User: My target is a colicin D domain-containing protein from Haloferacaceae, possibly just one domain of it, and my binder is a nanobody.

Target sequence: MGDRHRNSGASTPEKFKHASDFGVSGSWNKENKQKFKRALIDHITDSDTIVIDGTYHNKPVIHLFNTVTNNNVITSQSGEFISGWALSEDQKKHITTTGDL

Starting nanobody: EVQLVESGGGLVQAGGSLRLSCAASGSTFGLNLGRWYRQAPGKQRELVASIDRTGGTKYVDSVKGRFTISRDNAENTLYLQMNSLKPEDTAVYYCWDLGVDFDHLGYWGQGTQVTVSS

This is the structural model for those sequences.
Amino acid sequence: MGDRHRNSGASTPEKFKHASDFGVSGSWNKENKQKFKRALIDHITDSDTIVIDGTYHNKPVIHLFNTVTNNNVITSQSGEFISGWALSEDQKKHITTTGDL
Amino acid sequence: EVQLVESGGGLVQAGGSLRLSCAASGSTFGLNLGRWYRQAPGKQRELVASIDRTGGTKYVDSVKGRFTISRDNAENTLYLQMNSLKPEDTAVYYCWDLGVDFDHLGYWGQGTQVTVSS
């Protein structure tokens, strides 16, 4: 029961591809999806995580950027998870100046 | 689908009070964490107050003693009581709720304007 459903809604293997940046290793399965969600929750609730209104691929998004780990989590304006990864220094400069990635 | 709607903003003189409300559609308000943020023109959204599952609260220093966050789980409503308002409190105020949905990392409201005149 850890296998993904064929329906490709918001919970897809594609969104898991950067889980190791948040400390979650291993394959896409029920256990590791739950670990990744916990890591994302810990990230967005961390006191060093700031909220940046910006864009991603020219679409308006919210960046949840942690200034200590350099991890960034991207959500839609309503809060739906889009992607996240540890930013390069150039990417960090972009989001903290223009909010664009 | 969860939607958060803020209300209670407006124009108030310095020293005045406002009470912001944030209502969630349905019964999906999370029991774990609710927050108020604010965004002044040209600035990032800043955390103002939070309330956790146990009712524990935290505040940014600039509002301690003046603002009180609270939650009514039966009414699916998050509140921010703002007293002794200052012009520096002028901003769009956003509620945020962690929720319980796997595909969302919290839910944002659309914001309500608070303007404090001197």
């Amino acid at each position: 029961m850890g296998d993904r459903h064929r329906n490709s809604g918001a919970s897809t293997p594609e969104k898991f591809k950067h889980a190791s940046d948040f400390g979650v290793s291993g394959s896409w399965n029920k256990e590791n999806k739950q670990k990744f969600k916990r890591a994302l929750i810990d990230h967005i609730t961390d006191s060093d995580t700031i909220v940046i209104d910006g864009t991603y691929h020219n679409k308006p998004v919210i960046h949840l950027f942690n200034t200590v780990t350099n991890n960034n989590v991207i959500t839609s304006q309503s809060g739906e998870f889009i992607s996240g990864w540890a930013l390069s220094e150039d990417q960090k400069k972009h989001i903290t100046t223009t909010g664009d990635l | 689908e969860v939607q958060l709607v803020e209300s209670g903003g407006g124009l108030v003189q310095a020293g005045g009070s406002l009470r912001l409300s944030c209502a969630a559609s349905g019964s999906t308000f999370g029991l774990n964490l609710g927050r108020w943020y604010r965004q002044a023109p040209g600035k990032q959204r800043e955390l103002v107050a939070s309330i956790d599952r146990t009712g524990g609260t935290k505040y940014v220093d600039s509002v301690k003693g003046r603002f009180t966050i609270s939650r009514d789980n039966a009414e699916n409503t998050l509140y921010l009581q703002m007293n002794s308002l200052k012009p520096e409190d002028t901003a769009v105020y956003y509620c945020w709720d962690l929720g319980v949905d796997f595909d969302h990392l919290g839910y944002w409201g659309q914001g309500t304007q608070v303007t404090v005149s001197s």

Where do they meet?

Expert: The structures here are model-generated, and the effects on binding are computed from them, not measured. Numbering runs sequentially along each chain, without an antibody scheme.

The target's site includes a helix bearing K37, L40, I41, I44 and T45, strands bearing V51, D53, I62, L64 and T75, and loops around S11 and G79. The binder's CDR1 meets the helix, its framework covers the strands, and its CDR3 spans the helix and the G79 loop.

User: In the binder's CDR3, L98 rests on target I41, and F102 on target K37. Will L98->I + F102->L let it engage the target more strongly?

Expert: No, about as strongly in the prediction, so the starting design stays. I98 only grazes target I41 and T45, while L102 lies against target W28, K33, F36 and K37. Binder V100 gains a backbone hydrogen bond to target K37, and D103 a salt bridge with target K15. These gains may offset looser packing at position 98.

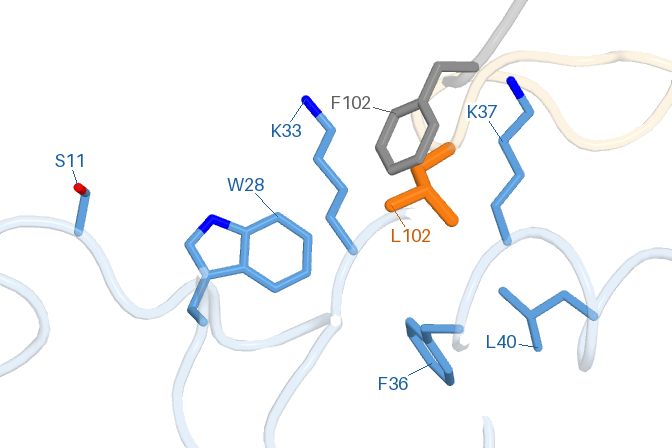
F102->L is shown near target W28, K33, F36 and K37, with the old side chain gray, the new one orange and target residues blue. In every panel, a dashed line is a polar contact in that particular model; the description keeps to bonds found in a majority of the models.

User: Binder L105 nestles among target L40, I44, T75 and F81, F102 touches target K37, and D103 has no stable partner. Tell me if F102->Y + D103->P + L105->T compromises binding.

Expert: Yes, predicted binding is compromised. Y102 touches target K37 and L40, and P103 forms a backbone hydrogen bond with target F81. T105 keeps leucine's backbone bond to target G79 but packs only against I44. Small, polar threonine probably underfills this hydrophobic patch, though the swap isn't isolated.

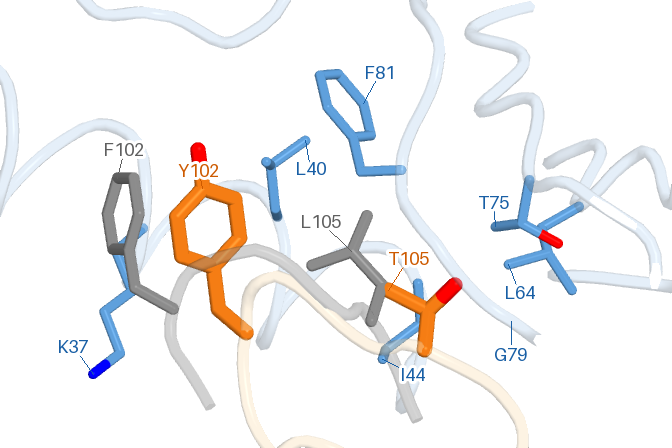
L105->T and F102->Y are shown with target K37, L40, I44, T75 and F81.

User: Binder H104 lies against target G79 and E80, and Y107 brushes target S78. Is H104->L + Y107->H bad news for binding?

Expert: Yes, the prediction is bad news. L104 retains only target E80, and H107 still just brushes S78. Leucine may be a poor match for this polar loop.

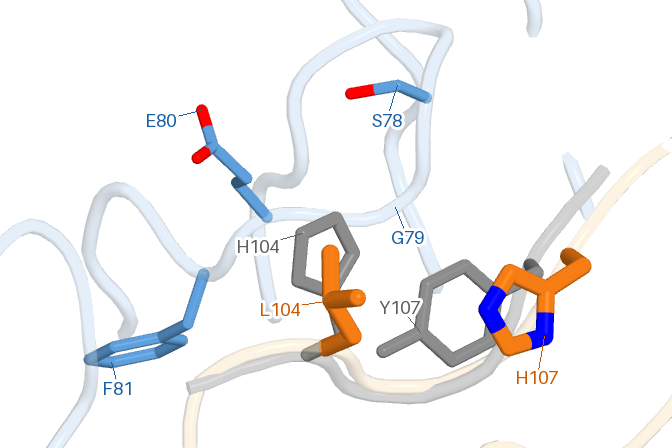
H104->L and Y107->H are shown beside target S78, G79 and E80.

User: R35 in CDR1 hydrogen-bonds to the backbone of target T45, while binder D101 and D103 hold nothing steadily. Will R35->H + D101->G + D103->T strengthen engagement?

Expert: No, it is predicted to be far weaker. No reliable binding arrangement emerges, so the new contacts are unknown. Histidine may be too short to replace arginine's bond.

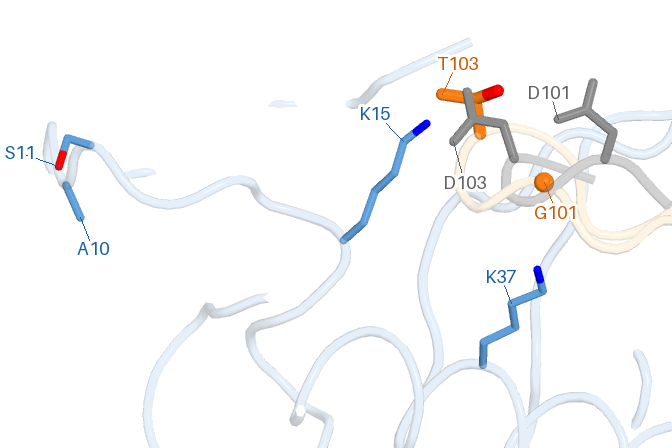
D103->T and D101->G are shown with target A10, S11, K15 and K37.

User: Tell me if R35->E + W96->Y + H104->N compromises binding. The old residues contact target T45, I44 and the G79 loop, respectively.

Expert: Yes, severely, according to the prediction, and the binder's placement is uncertain. Glutamate cannot donate a hydrogen bond to a backbone carbonyl as arginine can, which could contribute.

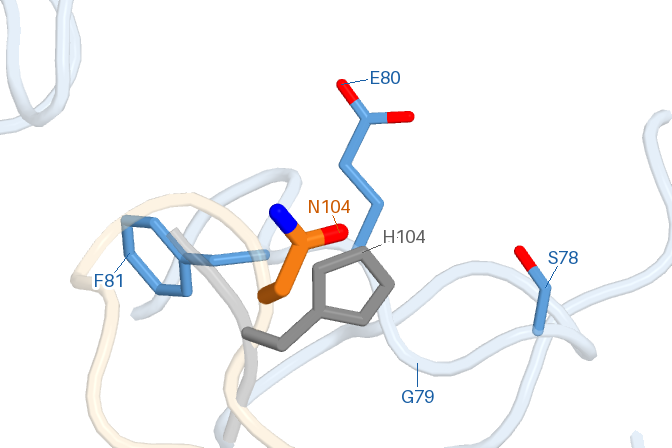
H104->N is shown beside target S78, G79, E80 and F81.

User: Is R35->S + Y107->S bad news? It replaces the arginine bonded to target T45 and the tyrosine grazing target S78.

Expert: Yes, very bad news for computed binding, with no dependable pose. Since binder Y107 makes so little contact, losing R35 is the likelier cause.

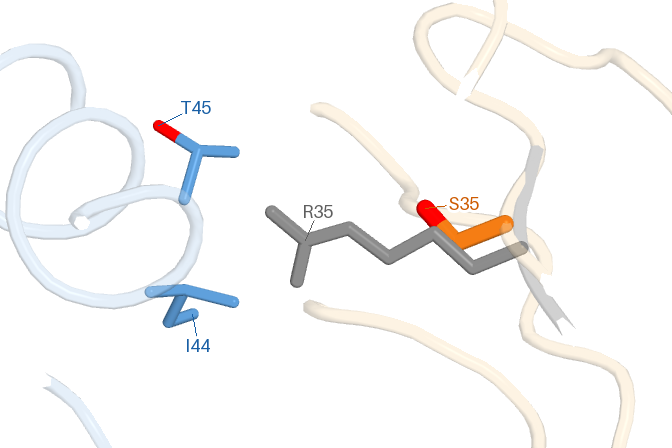
R35->S is shown near target I44 and T45.

User: Binder V100 lacks a steady contact, H104 meets the target's G79 loop, and L105 fills the hydrophobic patch. Will V100->R + H104->A + L105->K make the binder hold more strongly?

Expert: No, less strongly, as modelled. The complex is too uncertain to read contacts from, but burying a charged lysine in that patch would plausibly be costly.

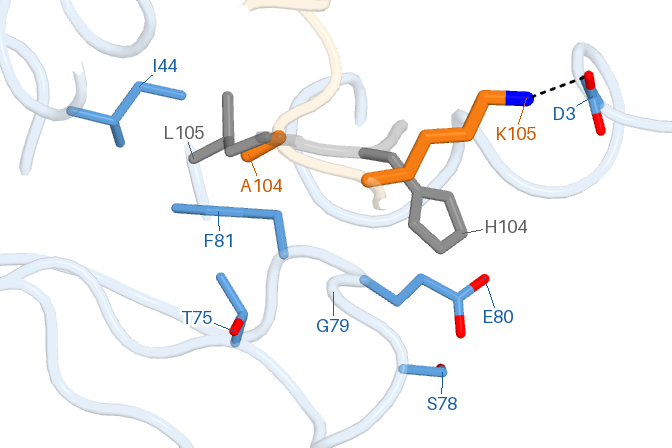
L105->K and H104->A are shown with target I44, T75, G79 and F81.

User: Does R35->M + D101->H + H104->N compromise binding? R35 bonds to target T45, D101 has no regular partner, and H104 touches target G79 and E80.

Expert: Yes, binding is expected to suffer, and the binder finds no convincing position. Methionine offers much of arginine's length without its hydrogen-bond donors, so length alone may not suffice.

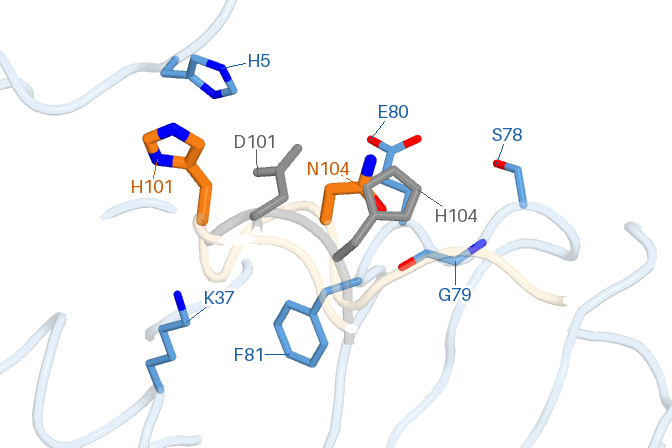
H104->N and D101->H are shown with target H5, K37, G79 and E80.

User: Is R35->K + L98->Y + D101->N bad news? R35 and L98 contact target T45 and I41, respectively, and D101 is unengaged.

Expert: Yes, predicted binding falls sharply, leaving no trustworthy contacts. Lysine keeps the positive charge, so arginine's forked hydrogen-bonding tip may be what matters, although each of these R35 swaps comes with others.

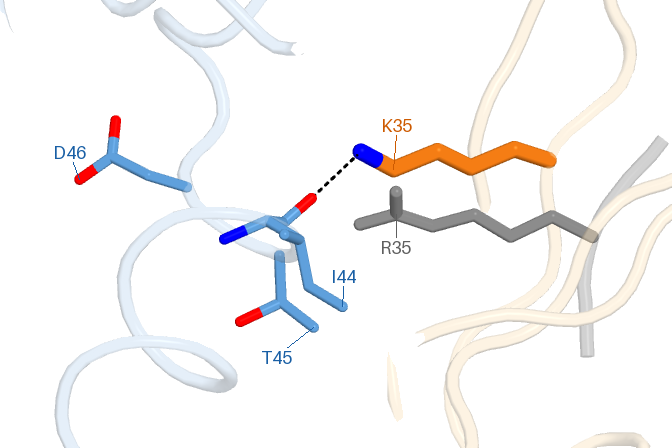
R35->K is shown near target I44, T45 and D46.

User: Binder L33, L98 and F102 lie along the target helix at T45, I41 and K37. Will L33->A + L98->Y + F102->L tighten the interaction?

Expert: No, it weakens in the prediction, with no well-defined pose. Alanine may leave CDR1 too little to press against the helix, but the cause is unresolved. The starting nanobody remains the best design so far.

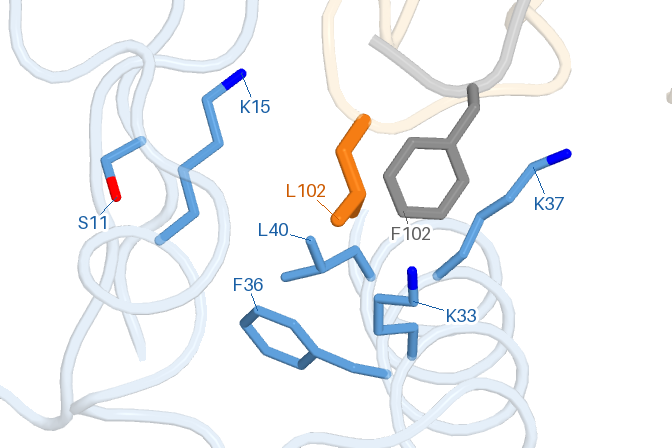
F102->L is shown with target K33, F36, K37 and L40.

User: Binder W96 leans on target I44 and F102 on target K37, while D101 has no firm contact. Tell me if W96->I + D101->Y + F102->Y compromises binding.

Expert: Yes, modelled binding is compromised. Neither I96 nor Y101 holds the target steadily, and Y102 only skims target K37. Binder L98 picks up target I44 and W108 picks up target L64, apparently too little to compensate.

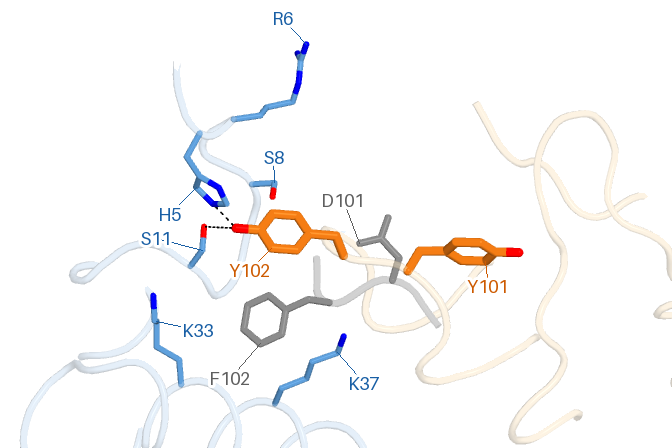
F102->Y and D101->Y are shown with target H5, R6, K33 and K37.

User: Is F102->G alone bad news, given that the ring rests on target K37?

Expert: No, it's good news: predicted binding improves, making this the best design so far. G102 forms a backbone hydrogen bond with target R6. Binder V100 now packs against target I41, and D103 gains a hydrogen bond to the backbone of target S11 and a salt bridge with K15. Replacing the ring with flexible glycine probably lets CDR3 settle where its neighbouring residues can engage.

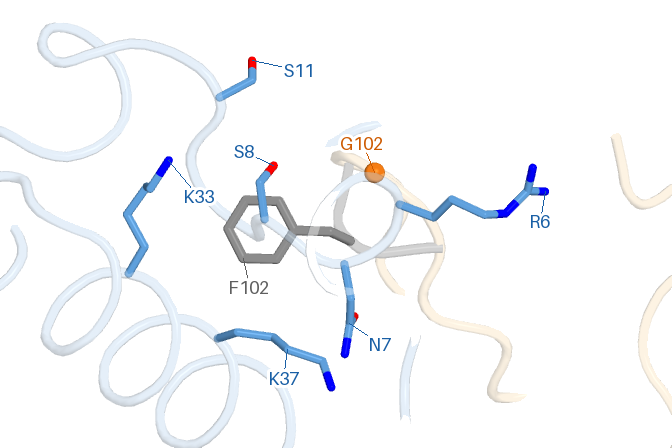
F102->G is shown with target R6, S11, K33 and K37.

User: In that design, D103 bonds with target A10, S11, K15 and F81, though it sits near the like-charged E80. H104 touches target G79 and E80, and Y107 grazes target S78. Will D103->P + H104->P + Y107->I let the binder engage more strongly?

Expert: No, far less strongly, by prediction. P103 has no lasting contact, P104 keeps only target G79, and I107 grazes target S78. Binder V100 also loses target I41. Proline lacks both aspartate's charge and a backbone NH, and two in succession probably distort the loop.

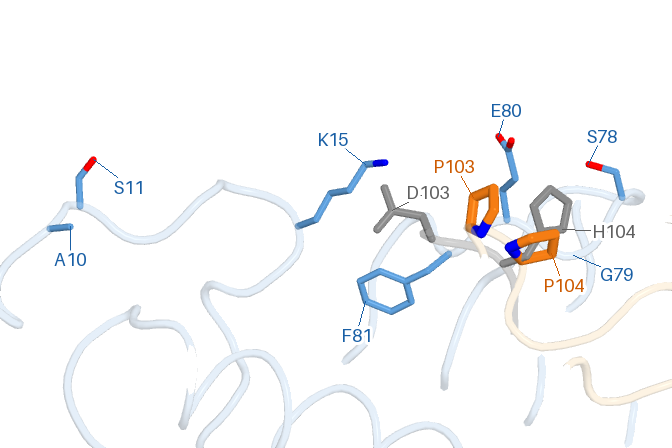
D103->P and H104->P are shown with target A10, S11, K15, G79 and F81.

User: Binder V100 touches target K37 and I41, while L105 touches target L40 and F81 and bonds to G79. Tell me if V100->Y + L105->I compromises binding.

Expert: Yes, computed binding is compromised. Y100 spreads over target K37, L40, I41 and I44, and I105 meets target I44, T75 and F81, but the binder shifts. R35 leaves target T45 for V51 and D53, and binder F29 reaches T45. Binder L33 and Y37 lose their packing. The bulky tyrosine may be levering the binder out of place.

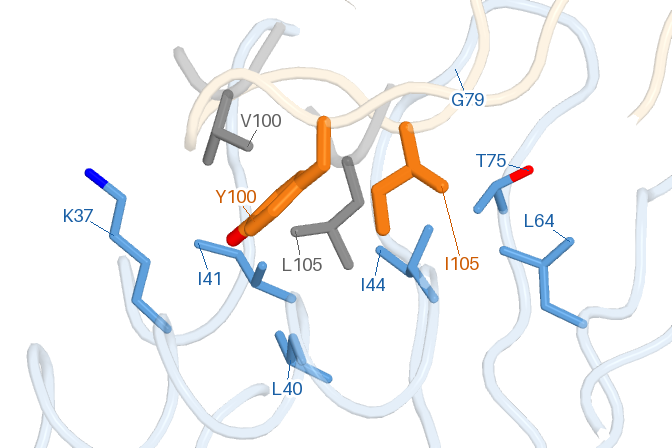
L105->I and V100->Y are shown with target K37, L40, I41, I44 and T75.

User: Binder D101 now forms a salt bridge with target R6, and G106 hardly reaches target I44, S78 and G79. Is D101->S + G106->Y bad news?

Expert: No, it's good news for predicted binding, and both swaps join G102 in the best design so far. S101 has no stable partner, but Y106 packs against target L64, T75 and G79 and hydrogen-bonds to T75. Binder L98 takes over target I44 from W96, and W108 loses target I62. Filling the space beside glycine with a ring likely outweighs the losses, though neither swap appears alone.

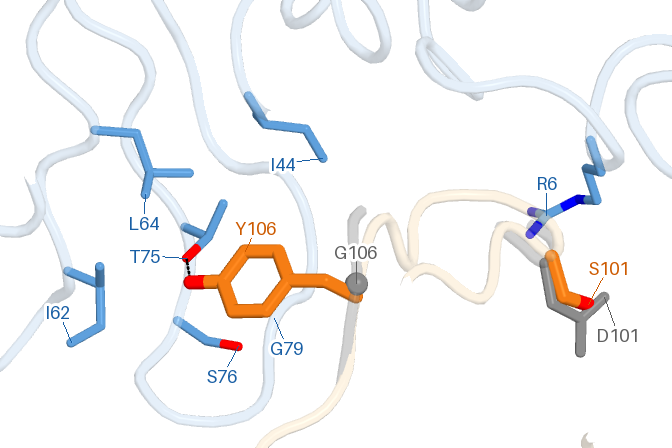
G106->Y and D101->S are shown with target R6, L64, T75 and G79.

User: T54 in CDR2 has no consistent contact. Binder L98 touches target I41, I44 and T45, and H104 lies on target S78 and G79, bonding to the S78 backbone. Will T54->G + L98->Y + H104->Q strengthen engagement?

Expert: Yes, it is predicted to be stronger, and this becomes the best design so far. G54 stays unengaged, Y98 covers target I41 and T45, and Q104 keeps the bond to target S78. Binder W96 and Y106 gain target I44, and W108 regains target I62. Better packing nearby may explain the gain, but no single swap earns the credit. Y98 also appears in two weaker variants, which lack binder R35 or L33, so its value may depend on context.

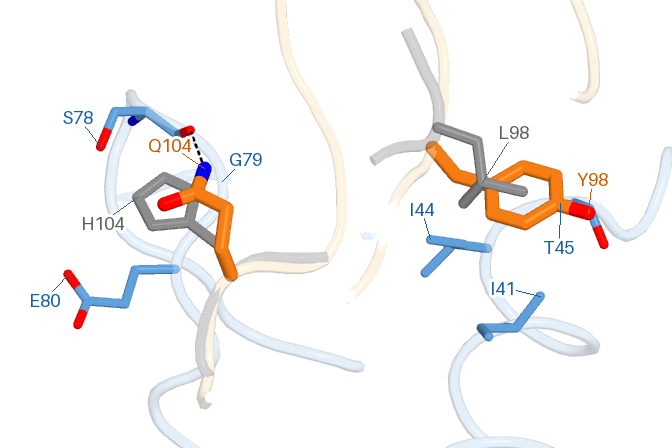
L98->Y and H104->Q are shown with target I41, I44, T45 and S78.

User: Binder L105 still sits against target L40 and F81, with its backbone bonded to G79. Tell me if L105->I compromises binding.

Expert: No, predicted binding is intact but about the same, so leucine stays. I105 keeps target G79 and F81 and trades L40 for I44 and T75. The patch seems to accept either hydrophobic shape, which points to Y100 as the likelier problem in V100->Y + L105->I.

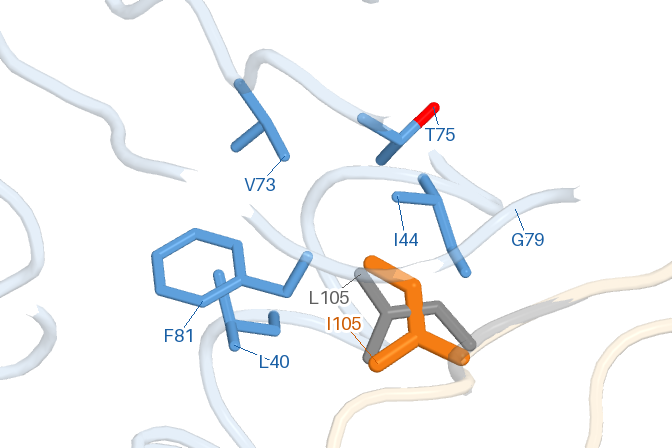
L105->I is shown with target L40, I44, T75, G79 and F81.

User: Which design is best overall?

Expert: The one carrying T54->G + L98->Y + D101->S + F102->G + H104->Q + G106->Y. It is predicted to bind far better than the start, and its interface is modelled with confidence.

Final sequence: EVQLVESGGGLVQAGGSLRLSCAASGSTFGLNLGRWYRQAPGKQRELVASIDRGGGTKYVDSVKGRFTISRDNAENTLYLQMNSLKPEDTAVYYCWDYGVSGDQLYYWGQGTQVTVSS

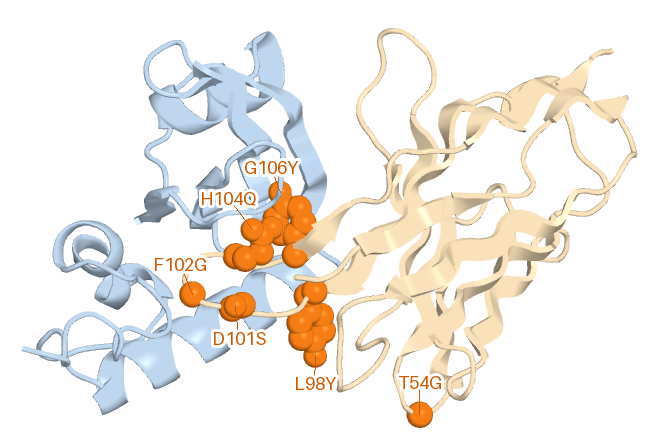
The whole final complex is shown with the target pale blue, the binder pale orange and the side chains that differ from the start as orange spheres.

User: What does this target want from a binder?

Expert: The predictions favor hydrophobic cover for the target helix, supplied by binder L33, W96, Y98 and V100, with R35 hydrogen-bonding to the backbone of target I44 and T45. In the framework, Y37, R45 and W108 surround target V51, while Q39 and R45 pair with target D53.

In CDR3, they favor glycine at 102 and an aspartate at 103 that reaches target S11 and K15. Position 104 suits a polar side chain that bonds to target S78, 105 suits leucine or isoleucine against target F81, and 106 suits a tyrosine reaching target L64 and T75.

Judging from combined swaps, the predictions argue against replacing binder R35, shrinking L33 or W96, adding bulk at 100, placing prolines at 103 and 104, or putting a polar or charged side chain at 105.